The target is a bacterial glutaredoxin: MNSKKNIKIYTTNACGYCKKAKALLNLYDVSYQELIIKNDKDRDYMADLSGGKRTVPQIFIDNLNVGGYDDIYALHKDGKLKNLLI

The starting nanobody, numbered sequentially along its chain: EVQLVESGGGLVQPGGSLRLSCAASGGSSSLTLVGWFRQAPGKEREFVAAINTRLNERAYADSVKGRFTISADNSKNTAYLQMNSLKPEDTAVYYCAKLGYSSSGDWGQGTLVTVSS

In silico complex, binder last:
Amino acid sequence: MNSKKNIKIYTTNACGYCKKAKALLNLYDVSYQELIIKNDKDRDYMADLSGGKRTVPQIFIDNLNVGGYDDIYALHKDGKLKNLLI
Amino acid sequence: EVQLVESGGGLVQPGGSLRLSCAASGGSSSLTLVGWFRQAPGKEREFVAAINTRLNERAYADSVKGRFTISADNSKNTAYLQMNSLKPEDTAVYYCAKLGYSSSGDWGQGTLVTVSS
């Protein structure tokens, strides 16, 4: 896998949308860093990076917050997600 | 429905500059997450730059880093792509698109940028 992009996803354990988001990233065969939210401080940090959003998942491409699962799914359906990931 | 209209393309010599505009028309949606893409003849459309206007965060393709700057003016619902130090390989039709949950499905007509001596 030769992705040049720095992809990060913030998740929690037992998160259905997080699983869907990771599955979608895996469809494109890209590497990503999973950052698991374990406590309120982790969630506060994610929220600061996400414009106050506290829900998971949150996806970042080269430090650009592109949103959660619904956002990357819309990009996928529109044929734009590949261009952002690769 | 919100429509995005690209403008500002043209013919420019290598080393020159152009500023592209991406204006929203119709609807009342703000431009939260906007991207620029380009397609050269015979090639696949590729990502150029994106901006998250709420967070003032930007991302660029490696091929344009240091030469292109994406920006936005939320009061005008317009995003811009400042292209400096242009090269012949930057020749393409440039498209903007609203990204994320409210992204539109269809590409606009784009604006042609030709870099040739």

Nothing here is measured in a lab: both the structures and the outcomes are computed predictions.

The binder's Leu33, in CDR1, rests against the target's Leu64 and Val66. Is the L33N mutant predicted to bind more strongly than the starting design, our first reference?

Result: No, more weakly. The mutant cannot be placed reliably on the target, probably because a polar amide is a poor partner for these hydrophobic strand residues.

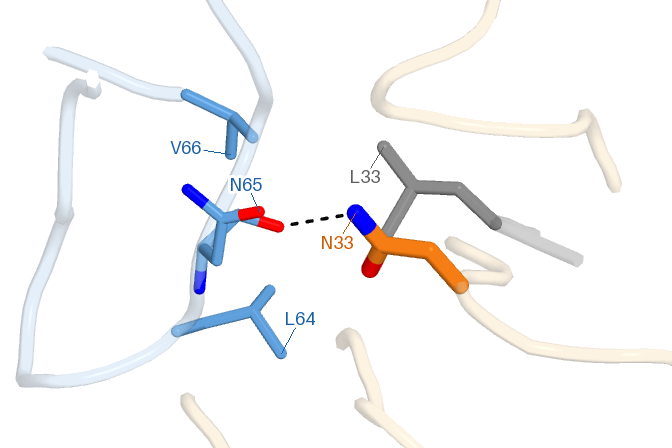
L33N, with the old side chain in gray, the new one in orange, and target Leu64, Asn65 and Val66 in blue. Each close-up shows one of several predicted models, with close polar atoms joined by dashes; the text goes by what most predictions agree on, which may be fewer bonds.

In CDR3, Leu99 lies against target Leu75 and Lys80, and the backbone of Ser104 hydrogen-bonds to that lysine. Would L99W+S104D strengthen the binder's grip?

Result: No, the predicted grip weakens. No dependable binding pose emerges, and the added bulk and added charge cannot be judged separately here.

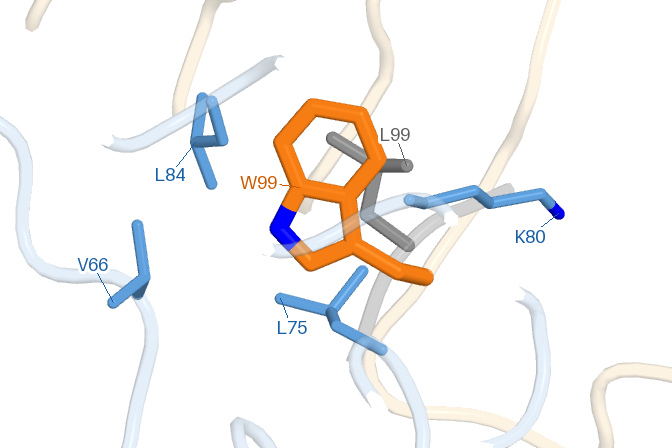
L99W near target Val66, Leu75, Lys80 and Leu84.

Leu55 in CDR2 contacts target Ser50 and Gly51. Should we expect L55M to bind less well than the reference?

Result: No, comparable binding is expected, so leucine stays. Methionine also reaches target Leu49, and binder Asn52 now meets target Leu64, but trading one sizeable hydrophobic side chain for another seems to matter little.

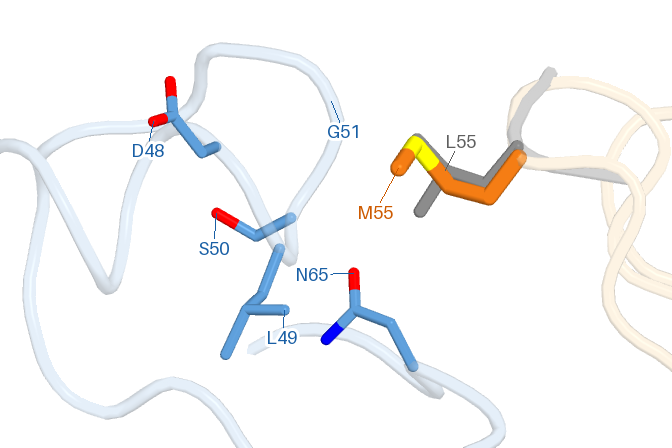
L55M beside target Leu49, Ser50 and Gly51.

Ala97, at the base of CDR3, sits against target Lys80. Does A97Y make the binder stick better?

Result: No, predicted binding is worse. The complex becomes uncertain, suggesting that an aromatic ring does not fit where the methyl group does.

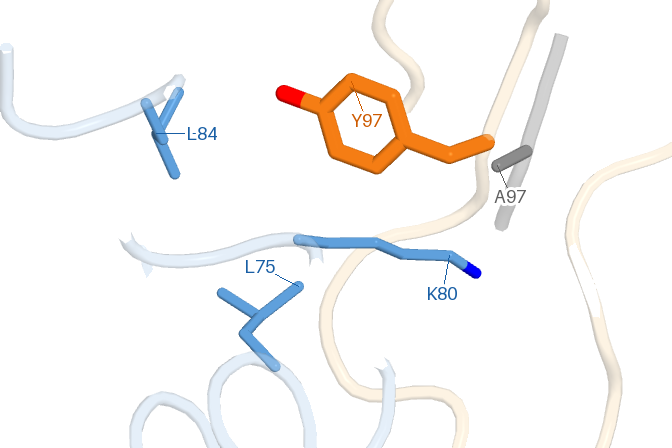
A97Y near target Leu75, Lys80 and Leu84.

Asn52 in CDR2 hydrogen-bonds to the backbone of target Asn65. Tighter or looser binding after N52W?

Result: Looser, in the prediction, with no well-defined pose. Tryptophan probably cannot reproduce the small amide's bond and may crowd the target strand.

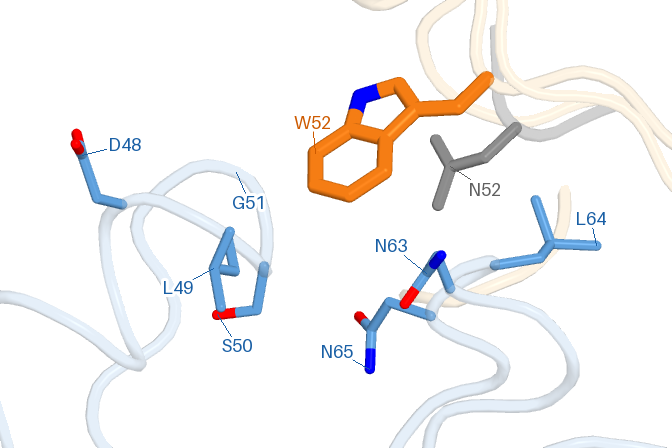
N52W with target Ser50, Leu64 and Asn65.

Ile51 in CDR2 only grazes target Leu64. Does I51T favor binding or disfavor it?

Result: It favors predicted binding, and this mutant becomes the reference. Threonine is just as peripheral, while neighboring Asn52 gains contact with target Leu64. That contact also appears with L55M, to no benefit, so the contacts alone do not explain the gain.

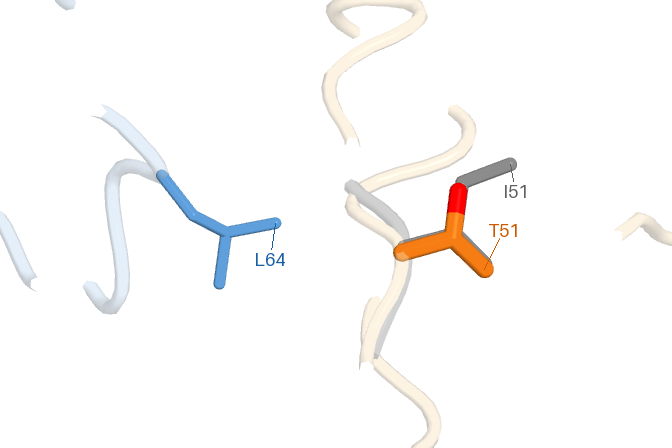
I51T beside target Leu64.

Tyr101 in CDR3 hydrogen-bonds through its backbone to target Asp71. Is the Y101K mutant a stronger binder than the reference?

Result: Yes, it is predicted to be stronger, and Y101K is carried forward. Lysine keeps the backbone bond and also settles against Asp71. Its positive charge plausibly suits the target's acidic Asp70 and Asp71, although no salt bridge appears.

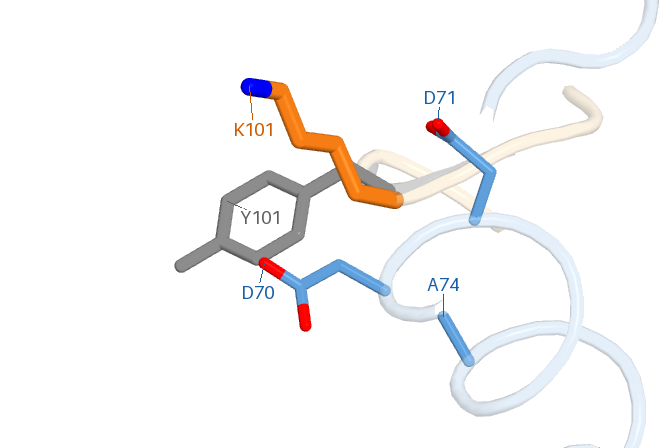
Y101K near target Asp70, Asp71 and Ala74.

Binder Leu55 now touches target Ser50 and Asn65, while Gly100 in CDR3 skims target Val66, Asp71, Ala74 and Leu75. Would L55M+G100K strengthen the grip?

Result: No, the computed grip is far weaker, and no reliable pose remains. Since L55M alone is neutral in the starting design, suspicion falls on G100K, which puts a long side chain where there may be little room.

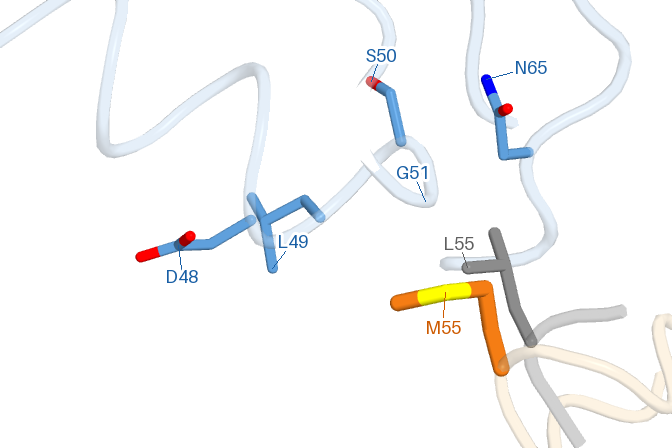
L55M with target Ser50, Gly51 and Asn65.

Would one expect poorer binding from G100H alone, which replaces that same glycine at the target's surface?

Result: Yes, far weaker binding is expected. Histidine finds no lasting contact with the target. Taken with the lysine mutant, this suggests that the loop needs glycine's small size or backbone freedom.

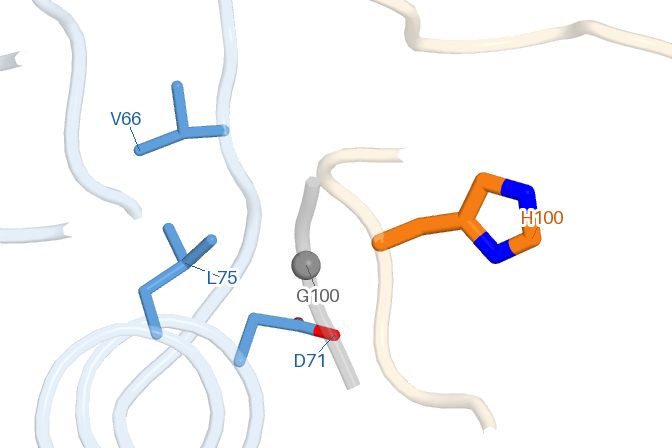
G100H near target Val66, Asp71 and Leu75.

Ser103 in CDR3 hydrogen-bonds to Asp78 on a target helix. Does S103K help the binder stick?

Result: No, it makes modelled binding worse. Despite its complementary charge, lysine holds no steady contact. Binder Arg54 also loses its bond to the backbone of target Gly51 and moves away from the like-charged Lys53. Serine's short hydroxyl may simply be better placed to meet Asp78.

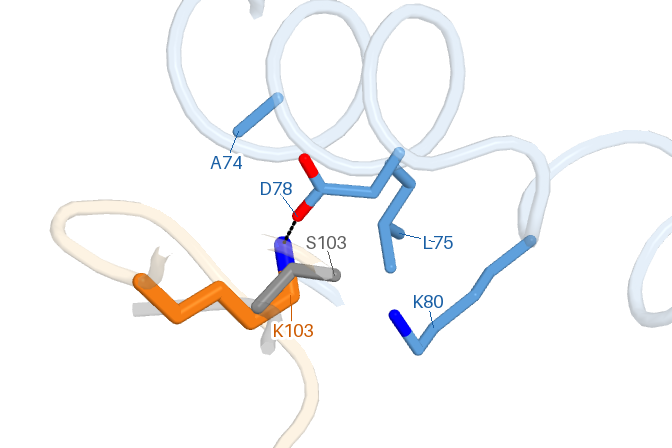
S103K beside target Leu75, Asp78 and Lys80.

Near the bond from Ser103 to target Asp78, the backbone of binder Gly105 hydrogen-bonds to target Lys80. Tighter or looser after S103V+G105D?

Result: Much looser, by prediction, and the binder's placement is uncertain. Valine lacks the bonding hydroxyl, and aspartate may strain the loop or repel Asp78. Either could be responsible.

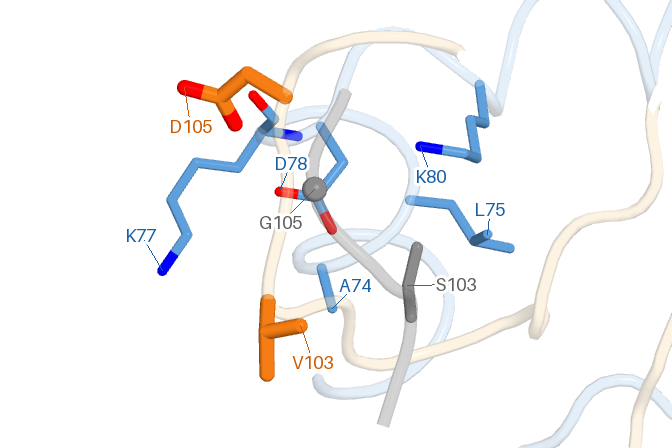
S103V+G105D laid onto the reference pose, near target Lys77, Asp78 and Lys80.

Does G105W, replacing only the glycine that bonds to target Lys80, favor binding or disfavor it?

Result: It strongly disfavors predicted binding. No convincing pose survives. Although the bond comes from the backbone, a side chain here may stop the loop from approaching closely enough to form it.

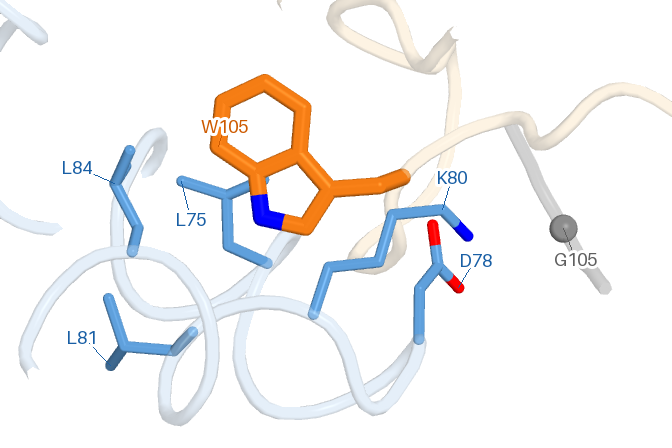
G105W laid onto the reference pose, near target Leu75, Asp78 and Lys80.

Ser28 in CDR1 has no consistent target contact, while binder Leu55 leans on target Ser50 and Asn65. Is S28D+L55A a stronger binder than the reference?

Result: Yes, far stronger in the prediction, and both mutations are kept. Asp28 still has no regular partner, Ala55 retains contact with Ser50, and binder Arg54 now rests on target Gly51. A smaller residue at 55 may let CDR2 settle better, but an indirect contribution from Asp28 cannot be excluded.

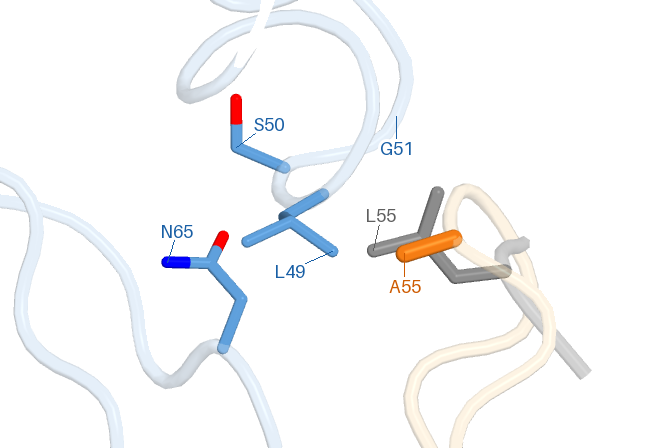
L55A beside target Ser50, Gly51 and Asn65.

Binder Asn52 still bonds to the backbone of target Asn65, and binder Ala55 touches target Ser50. Would N52L+A55F give a firmer hold?

Result: No, the predicted hold is much weaker, with no trustworthy pose. Leucine's side chain cannot make the hydrogen bond, and phenylalanine returns bulk to position 55. Both are plausible causes.

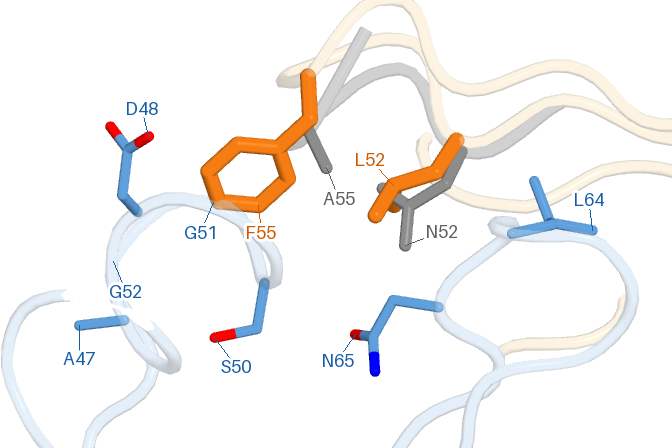
N52L+A55F laid onto the reference pose, near target Ser50, Gly51, Leu64 and Asn65.

Glu57 in CDR2 contacts target Leu64 and bonds to the backbone of Asn65, while binder Leu99 now touches target Leu75 and Leu84. Should we anticipate weaker binding from E57N+L99W?

Result: No, better binding is predicted, and this becomes the reference. Asn57 hydrogen-bonds to the target backbone at Leu49, Asn63 and Asn65 and lies against Asn63 and Leu64. Trp99 spreads over target Val66, Asp71, Leu75 and Leu84 and bonds to the Val66 backbone.

Binder Asn52, Arg54 and Ser104 gain hydrogen bonds to target Asn65, the Ser50 backbone and Lys80, respectively. In exchange, binder Leu33 leaves target Leu64, and binder Lys101 leaves target Asp71.

An amide can both donate and accept hydrogen bonds, which likely suits exposed backbone, while tryptophan combines a broad surface with a donor. The earlier setback with L99W+S104D may therefore reflect S104D or the different surrounding sequence, though neither pair isolates tryptophan's effect.

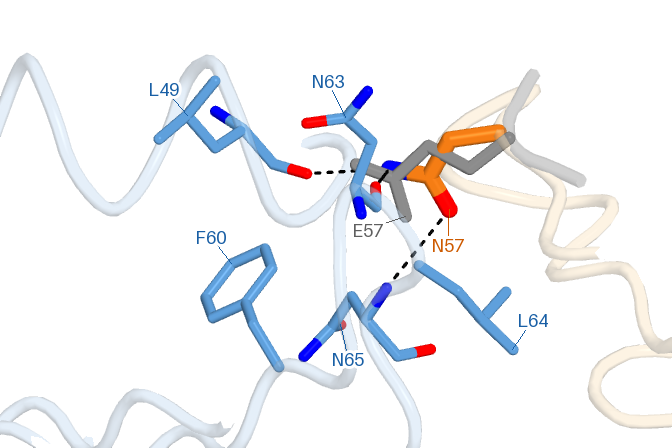
E57N with target Leu49, Asn63, Leu64 and Asn65.

Arg58 in CDR2 makes only glancing contact with target Asn63 and Leu64. Does R58P make the binder stick better?

Result: No, predicted binding is far worse, so arginine stays. Proline has no stable target contact, and neighboring Asn57 loses its packing against target Asn63 and its bonds to the Leu49 and Asn65 backbones. The rigid ring probably distorts the segment that positions Asn57.

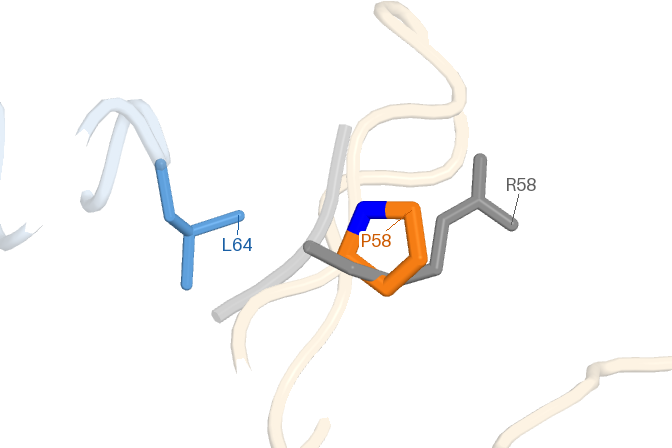
R58P beside target Leu64.

The best design overall carries S28D+I51T+L55A+E57N+L99W+Y101K. Its interface is confidently modelled, and it is predicted to bind far better than the start: EVQLVESGGGLVQPGGSLRLSCAASGGDSSLTLVGWFRQAPGKEREFVAATNTRANNRAYADSVKGRFTISADNSKNTAYLQMNSLKPEDTAVYYCAKWGKSSSGDWGQGTLVTVSS

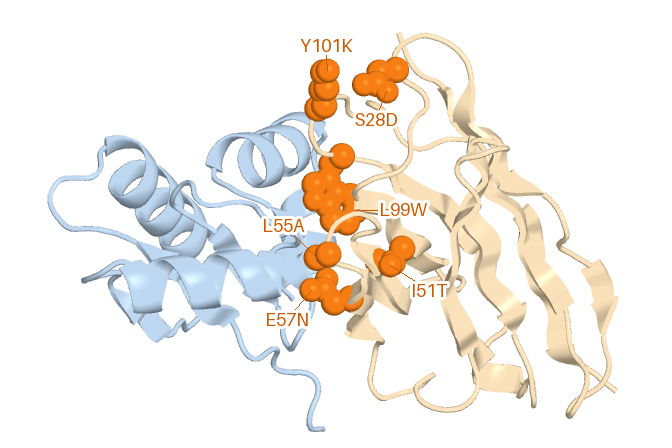
The final complex, with the target in pale blue, the binder in pale orange and the mutated side chains as orange spheres.

So what does this glutaredoxin want from a binder? Along its Asn63 to Asn65 stretch, the predictions favor short amides at binder positions 52 and 57 that bond to the target backbone. Nearby they favor threonine at 51 and a small alanine at 55, the latter tested only alongside Asp28. The target's hydrophobic surface around Val66, Leu75 and Leu84 suits binder Leu33 and, together with Asn57, Trp99. Lysine is preferred to tyrosine at binder position 101, although its contact with target Asp71 does not persist.

Around target Asp78 and Lys80, the predictions favor small binder residues: Ala97 for packing, and Ser103, Ser104 and Gly105 for hydrogen bonds. The framework's Phe37, Glu44, Arg45, Phe47 and Trp107 also contact the target, but their preferences are untested. The changes to avoid, on these predictions, are a polar residue at 33, bulk at 97, proline at 58, replacement of Gly100 or Gly105, and loss of the short hydrogen-bonding side chains at 52 and 103.